# A helical minibinder against a Chryseobacterium Sel1 repeat protein

## The starting interface

The starting design was a 93-residue helical minibinder, modelled against a helical surface of a Sel1 repeat family protein from Chryseobacterium. All structures and outcomes described here were computed, and none was checked by experiment.

Target sequence: MFSCRTDPKNKDRDEFDAALIKKSSDLQLSGEYEALIELNIEYLKKAAKMGYKEGIGLCYLNMAEVNVSAGNYEKALFFSIKQKKI

Starting binder: NLEALAESLKDEKALIGVYILAQALYKSIKNEKDPKKRKKKKKQLAILIGILMFAASEHGIDLKKVKDKASEPTEEDMKQPEKKVEELLKKAQ

Predicted starting complex, target first:
Amino acid sequence: MFSCRTDPKNKDRDEFDAALIKKSSDLQLSGEYEALIELNIEYLKKAAKMGYKEGIGLCYLNMAEVNVSAGNYEKALFFSIKQKKI
Amino acid sequence: NLEALAESLKDEKALIGVYILAQALYKSIKNEKDPKKRKKKKKQLAILIGILMFAASEHGIDLKKVKDKASEPTEEDMKQPEKKVEELLKKAQ
């Protein structure tokens, strides 16, 4: 049983996931947190264009996880909601 | 799963609740000295923040308004926020 059939959209989504996971993992291991955020913003735009809701969710989760892992809890919470204006 | 939970969080009031829980968990992390428990709470916090962003995007909700309307966590909110997160995630399944 395939996760459905060999649908071109499924292939695009699989390639999206694989590329994002690989690139995010490489940047996380090298401690490149700023580049990691930029990567996931780029992929968020791709997922939106594709109508790929699971991809959108993954990008938001990755960005939140990066900021929490880096100890930027206030930034992680504010990044999702408030940017400044103090 | 994450998408189902985000879809079920359809309105501003629901997101305010999740935001308050995230604040409570954040404060709990600051006081957690056990490395294993702290790591687990950090993972839960990342999931909550991801859900907030995803649900707000899905439903066109302004997260600035959610934050502005969210109160500080009450003493009740601070009681074992990690368990409340576990319960929330189970409801999505």
């Amino acid at each position: 049983m395939f996760s459905c059939r060999t649908d071109p959209k499924n292939k695009d989504r699989d390639e999206f996931d694989a590329a994002l996971i690989k690139k995010s993992s490489d940047l996380q291991l090298s401690g490149e947190y700023e580049a990691l955020i930029e990567l996931n913003i780029e992929y968020l735009k791709k997922a939106a264009k594709m109508g790929y809701k699971e991809g959108i969710g993954l990008c938001y989760l990755n960005m939140a996880e990066v900021n929490v892992s880096a100890g930027n809890y206030e930034k992680a919470l504010f990044f999702s909601i408030k940017q400044k204006k103090i | 799963n994450l998408e189902a939970l985000a879809e079920s969080l359809k309105d501003e009031k629901a997101l305010i609740g999740v935001y308050i829980l995230a604040q409570a968990l954040y404060k709990s992390i600051k006081n957690e000295k056990d490395p294993k428990k702290r790591k687990k709470k950090k993972k839960q916090l990342a999931i909550l923040i991801g859900i907030l962003m995803f649900a707000a995007s899905e439903h066109g909700i302004d997260l600035k308004k959610v934050k502005d309307k969210a109160s500080e966590p009450t003493e009740e909110d601070m009681k074992q926020p990690e368990k409340k997160v576990e319960e929330l995630l189970k409801k999505a399944q």

Binder helix 3 lay along the site. Its Lys42, Leu45, Ala46 and Ile49 covered the region around target Ala64 and Val68, while Met53, Phe54, Ser57 and Glu58 met the stretch from target Lys53 to Tyr60. Helix 2 reached target Tyr73 and Leu77, and helices 1 and 4 touched the margins. Each mutant was made from, and compared with, the reference, meaning the best design so far, initially this one.

## Helix 3 and the nonpolar face

If edited by F54A, the binder was predicted to bind far less strongly. Binder Phe54 had rested on target Lys53, Ile56 and Gly57, and the mutant had no reliable docked position. Glycine leaves a helix surface exposed, which a ring can probably cover far better than a methyl group.

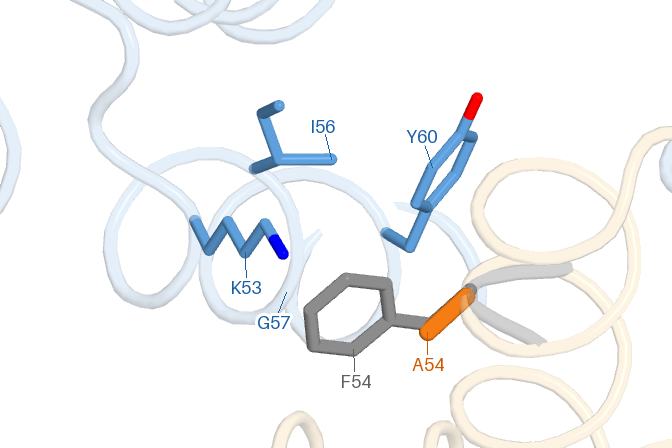
F54A overlaid on the reference pose near target Lys53, Ile56, Gly57 and Tyr60, with the old side chain gray, the new one orange and target residues blue. These views use one predicted model apiece and draw its polar contacts as dashes; the discussion ignores those that don't recur across predictions.

Through Q23V, I49L and M53V the binder was modified in two helices, and its predicted affinity fell steeply. Binder Gln23 had grazed target Leu77, Ile49 had fitted against Ala64, Ala76 and Leu77, and Met53 against Tyr60. No convincing complex formed. Altered side-chain shapes may have spoiled the fit, although no single mutation could be blamed.

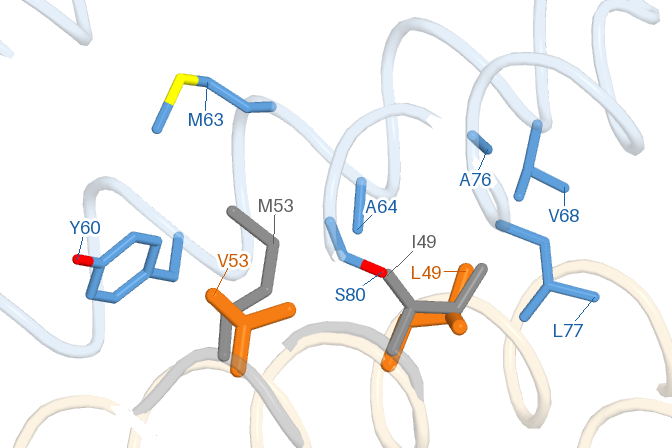
I49L and M53V overlaid on the reference pose near target Tyr60, Ala64, Ala76 and Leu77.

## The flanks and surrounding positions

Relative to the reference, E3N, L63Y and K67Q greatly weakened the modelled association. Binder Glu3 had sat beside the like-charged target Glu54, Lys67 had leaned on target Phe78, and Leu63 had no persistent partner. Removing a likely repulsion was evidently insufficient in this combination, and the uncertain placement of the mutant left the cause unresolved.

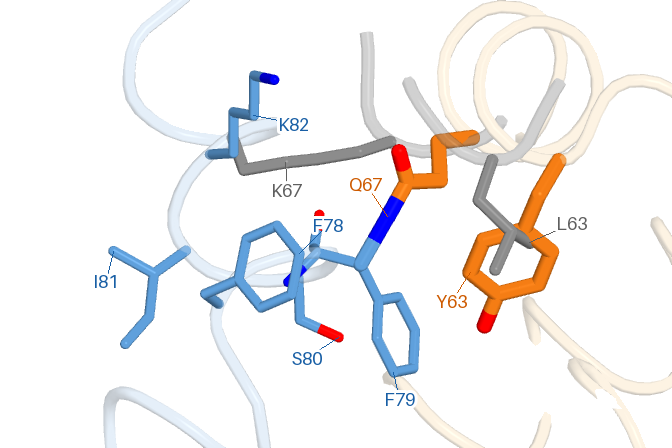
K67Q and L63Y beside target Phe78, Ser80 and Ile81.

The expected affinity of the E3R, I29M and K64E mutant came out far behind the reference. Arginine could in principle have paired with target Glu54, but no dependable pose emerged. Binder Ile29 had only brushed target Tyr73 and Lys64 had no lasting contact, so the old contacts explained little.

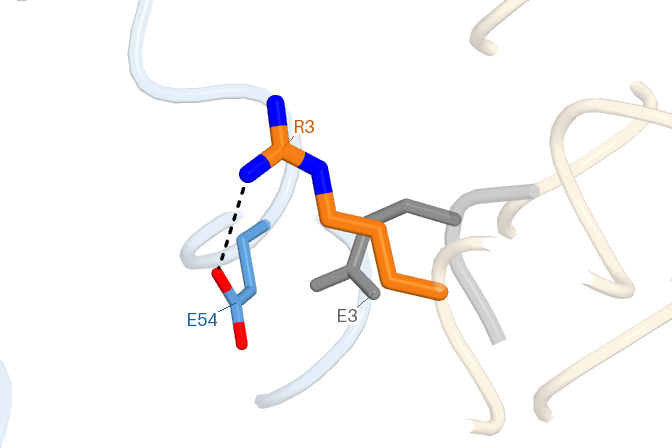
E3R beside target Glu54.

With K42S, the binder was predicted to bind much less strongly. Binder Lys42 had lain across target Val68 and Tyr73 and hydrogen-bonded to the latter. Serine is probably too short to do the same, and the model no longer placed the binder with confidence.

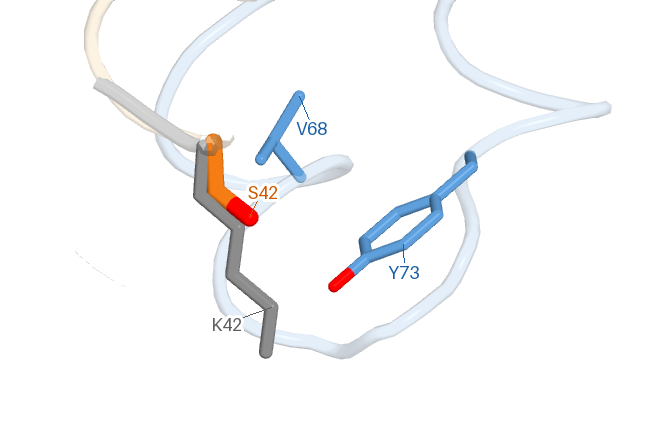
K42S overlaid on the reference pose near target Val68 and Tyr73.

When A92G was introduced, computed affinity held about steady. Neither residue at this helix 6 position engaged the target. Binder Glu3 ceased to pack against target Glu54, at no apparent cost.

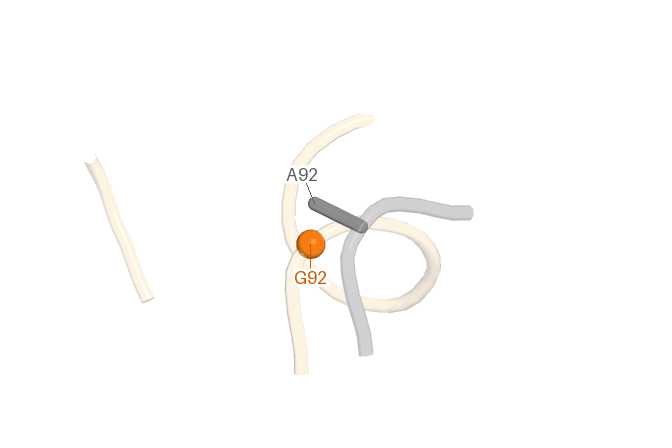
A92G, with no target residue near enough to be drawn.

Together, E3N, Y19M and G50I sharply weakened the predicted association, leaving no credible pose. Binder Glu3 had adjoined target Glu54, Tyr19 had covered Leu77, and Gly50 had just reached Tyr60, Leu61 and Ala64. A branched isoleucine may have crowded that close approach, though its effect was not isolated. The starting design remained the reference.

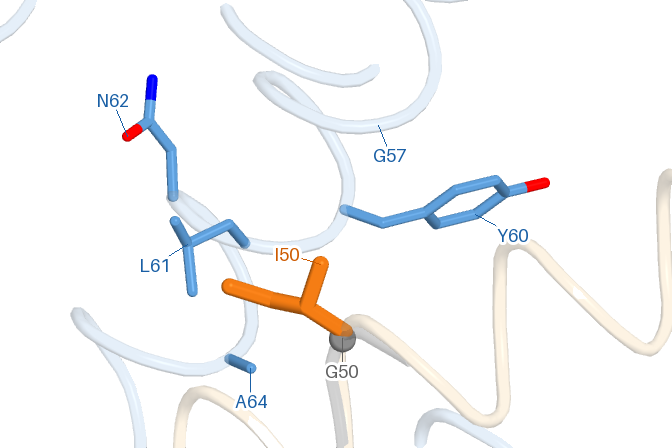
G50I overlaid on the reference pose near target Tyr60, Leu61 and Ala64.

## Helices 2 and 3 between target Tyr60 and Leu77

The predicted affinity of the Y19F, Y26V and K83Q mutant came out ahead of the reference. Binder Phe19 kept the contact with target Leu77, Val26 kept that with Tyr73, and position 83 stayed clear of the interface. Binder Lys30 newly packed on target Tyr73 and formed a salt bridge with Glu74. Losing a hydroxyl may have suited the leucine, and the smaller valine may have let helix 2 settle closer, but the credit could not be divided. All three mutations were carried forward.

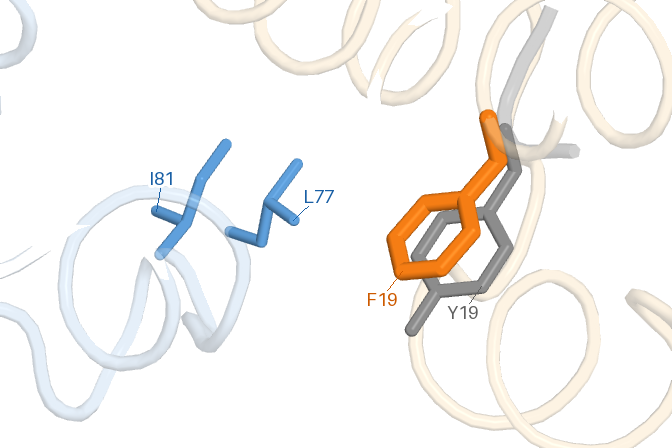
Y19F beside target Leu77 and Ile81.

Edited by G50A, the binder was expected to bind more strongly, and this mutant became the reference. Where glycine had hardly reached the target, binder Ala50 packed against target Tyr60 and Leu61. The methyl group probably filled a small gap, and alanine also favors a helix more than glycine does.

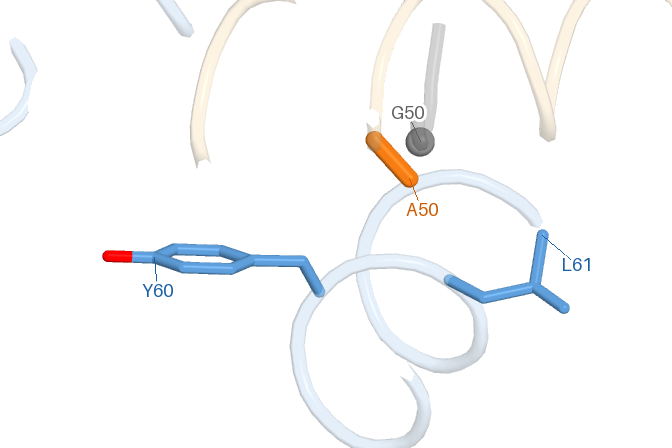
G50A beside target Tyr60 and Leu61.

With I20N, K42A and I47Y, modelled affinity held roughly level, and the reference was retained. Binder position 20 stayed out of contact. Ala42 gave up most of the packing on target Val68 and Tyr73, whereas Tyr47 settled on target Leu61, which isoleucine had only skimmed. Binder Val26 and Lys30 gained packing on target Glu74, and Lys30 left Tyr73. These gains may have offset the losses, or this reference may have depended less on Lys42 than the starting design had.

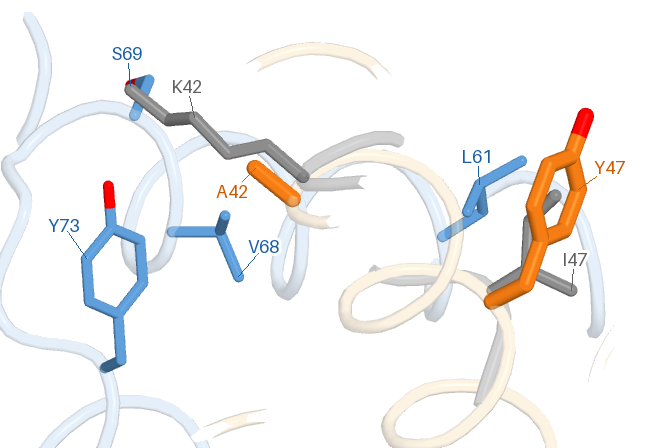
K42A and I47Y beside target Leu61, Val68 and Tyr73.

Relative to the reference, A46K weakened the predicted association and was discarded. Binder Lys46 preserved the packing of alanine on target Ala64 and Glu65 and added a salt bridge to Glu65, so the contacts alone did not explain the decline. Confining a long, charged side chain between closely spaced helices may have cost more than the ion pair returned.

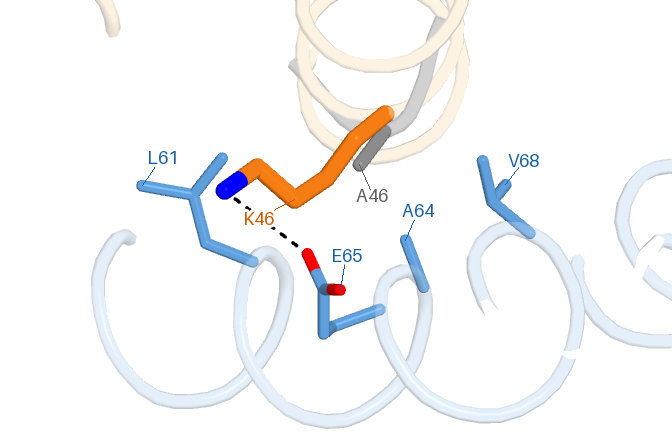
A46K beside target Ala64 and Glu65.

The computed affinity of the I29L mutant came out ahead, making it the new reference. Binder Leu29 packed on target Tyr73, as isoleucine had by this stage. Elsewhere, binder Arg38 gained a hydrogen bond to that tyrosine and Leu2 regained contact with target Gly57, while Lys30 lost its packing on Tyr73. The different branching of leucine may have seated the helices better around the ring.

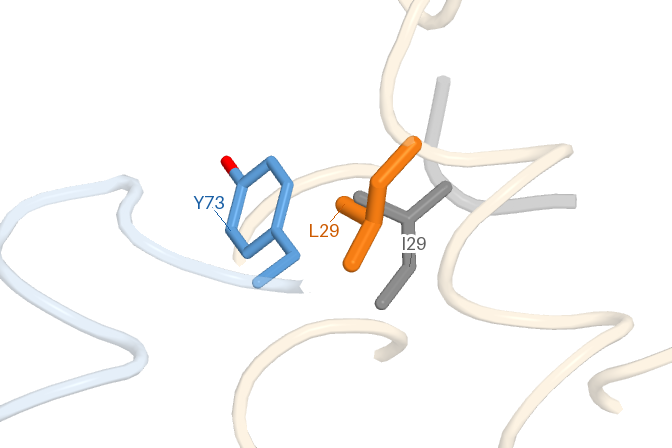
I29L beside target Tyr73.

## Packing around target Gly57, Tyr60 and Leu77

If F54A was made in this reference, the binder was predicted to bind less strongly. Binder Phe54 had spanned target Ile56, Gly57 and Tyr60, but alanine retained only Tyr60, and binder Leu2 also slipped off Gly57. The penalty was milder than in the starting design, perhaps because the improved packing elsewhere now held the complex in place.

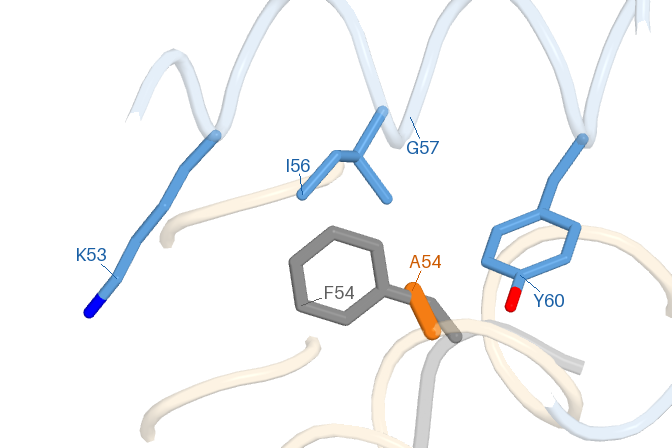
F54A beside target Ile56, Gly57 and Tyr60.

Through Q23R the binder gained a positive charge, and its expected affinity stayed about the same. Arginine, like glutamine, made only glancing contact with target Leu77, which offers no partner for a charge. The hydrogen bond from binder Arg38 to target Tyr73 disappeared without evident penalty. The mutation was not kept.

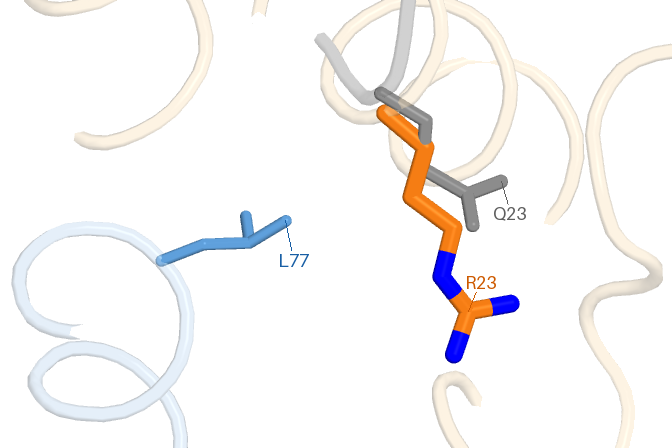
Q23R beside target Leu77.

Combining Q23R, F54A and S71P weakened the modelled association relative to the reference. Binder Arg23 again grazed target Leu77, loop position 71 remained away from the target, and Ala54 again lost target Ile56 and Gly57. Since Q23R alone had been neutral and F54A alone unfavorable, the missing ring was the likeliest cause.

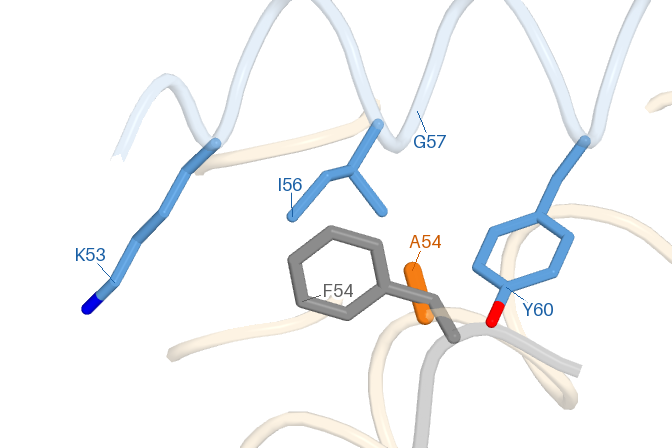
F54A, within the triple mutant, beside target Ile56, Gly57 and Tyr60.

The predicted affinity of the A50L mutant came out far behind the reference. Binder Ala50 had fitted against target Tyr60 and Leu61, whereas leucine yielded no trustworthy pose. Taken with the glycine and isoleucine results, this suggested room for a methyl group and little more.

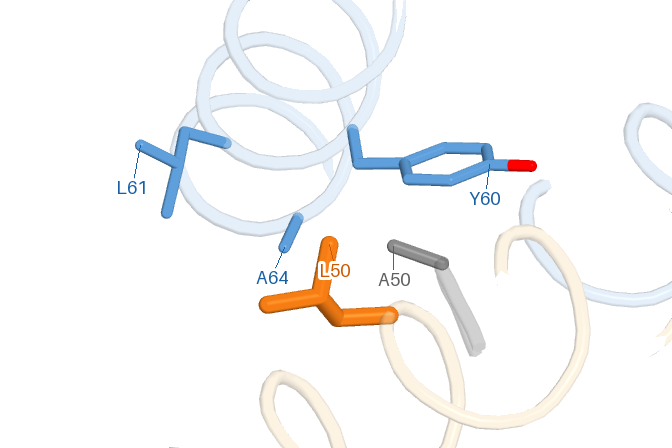
A50L beside target Tyr60, Leu61 and Ala64.

## What the target asks of a binder

The best design overall carried Y19F, Y26V, I29L, G50A and K83Q. It had a confidently modelled interface and was predicted to bind far better than the starting design.

Final binder: NLEALAESLKDEKALIGVFILAQALVKSLKNEKDPKKRKKKKKQLAILIAILMFAASEHGIDLKKVKDKASEPTEEDMKQPEQKVEELLKKAQ

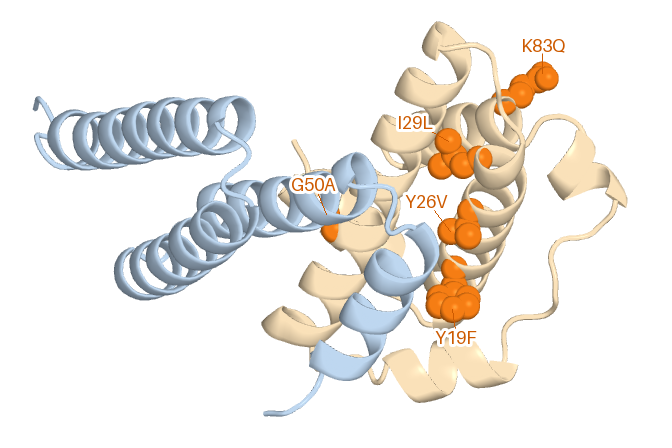
The final complex, with the target pale blue, the binder pale orange and side chains that differ from the start as orange spheres.

The predictions favored a closely fitted, largely nonpolar helix 3. They preferred alanine at binder position 50, against target Tyr60 and Leu61, alanine at 46, against Ala64 and Glu65, and a large ring at 54, over Ile56 and Gly57. Binder Ile49 and Met53 completed this face, although they were only tested together.

On helix 2, the predictions favored leucine at 29 against target Tyr73 and, as part of a combined change, Phe19 on Leu77 and Val26 on Tyr73. Binder Lys42 seemed the safer choice over target Val68 and Tyr73, though alanine was tolerated in one combination. Salt bridges lay at the rim, from binder Lys30 to target Glu74 and from binder Glu58 to target Lys53.

The models argued against bulk at binder position 50, truncation at 54, and lysine at 46, even though it formed an ion pair. For this target, they favored side chains sized to the space available.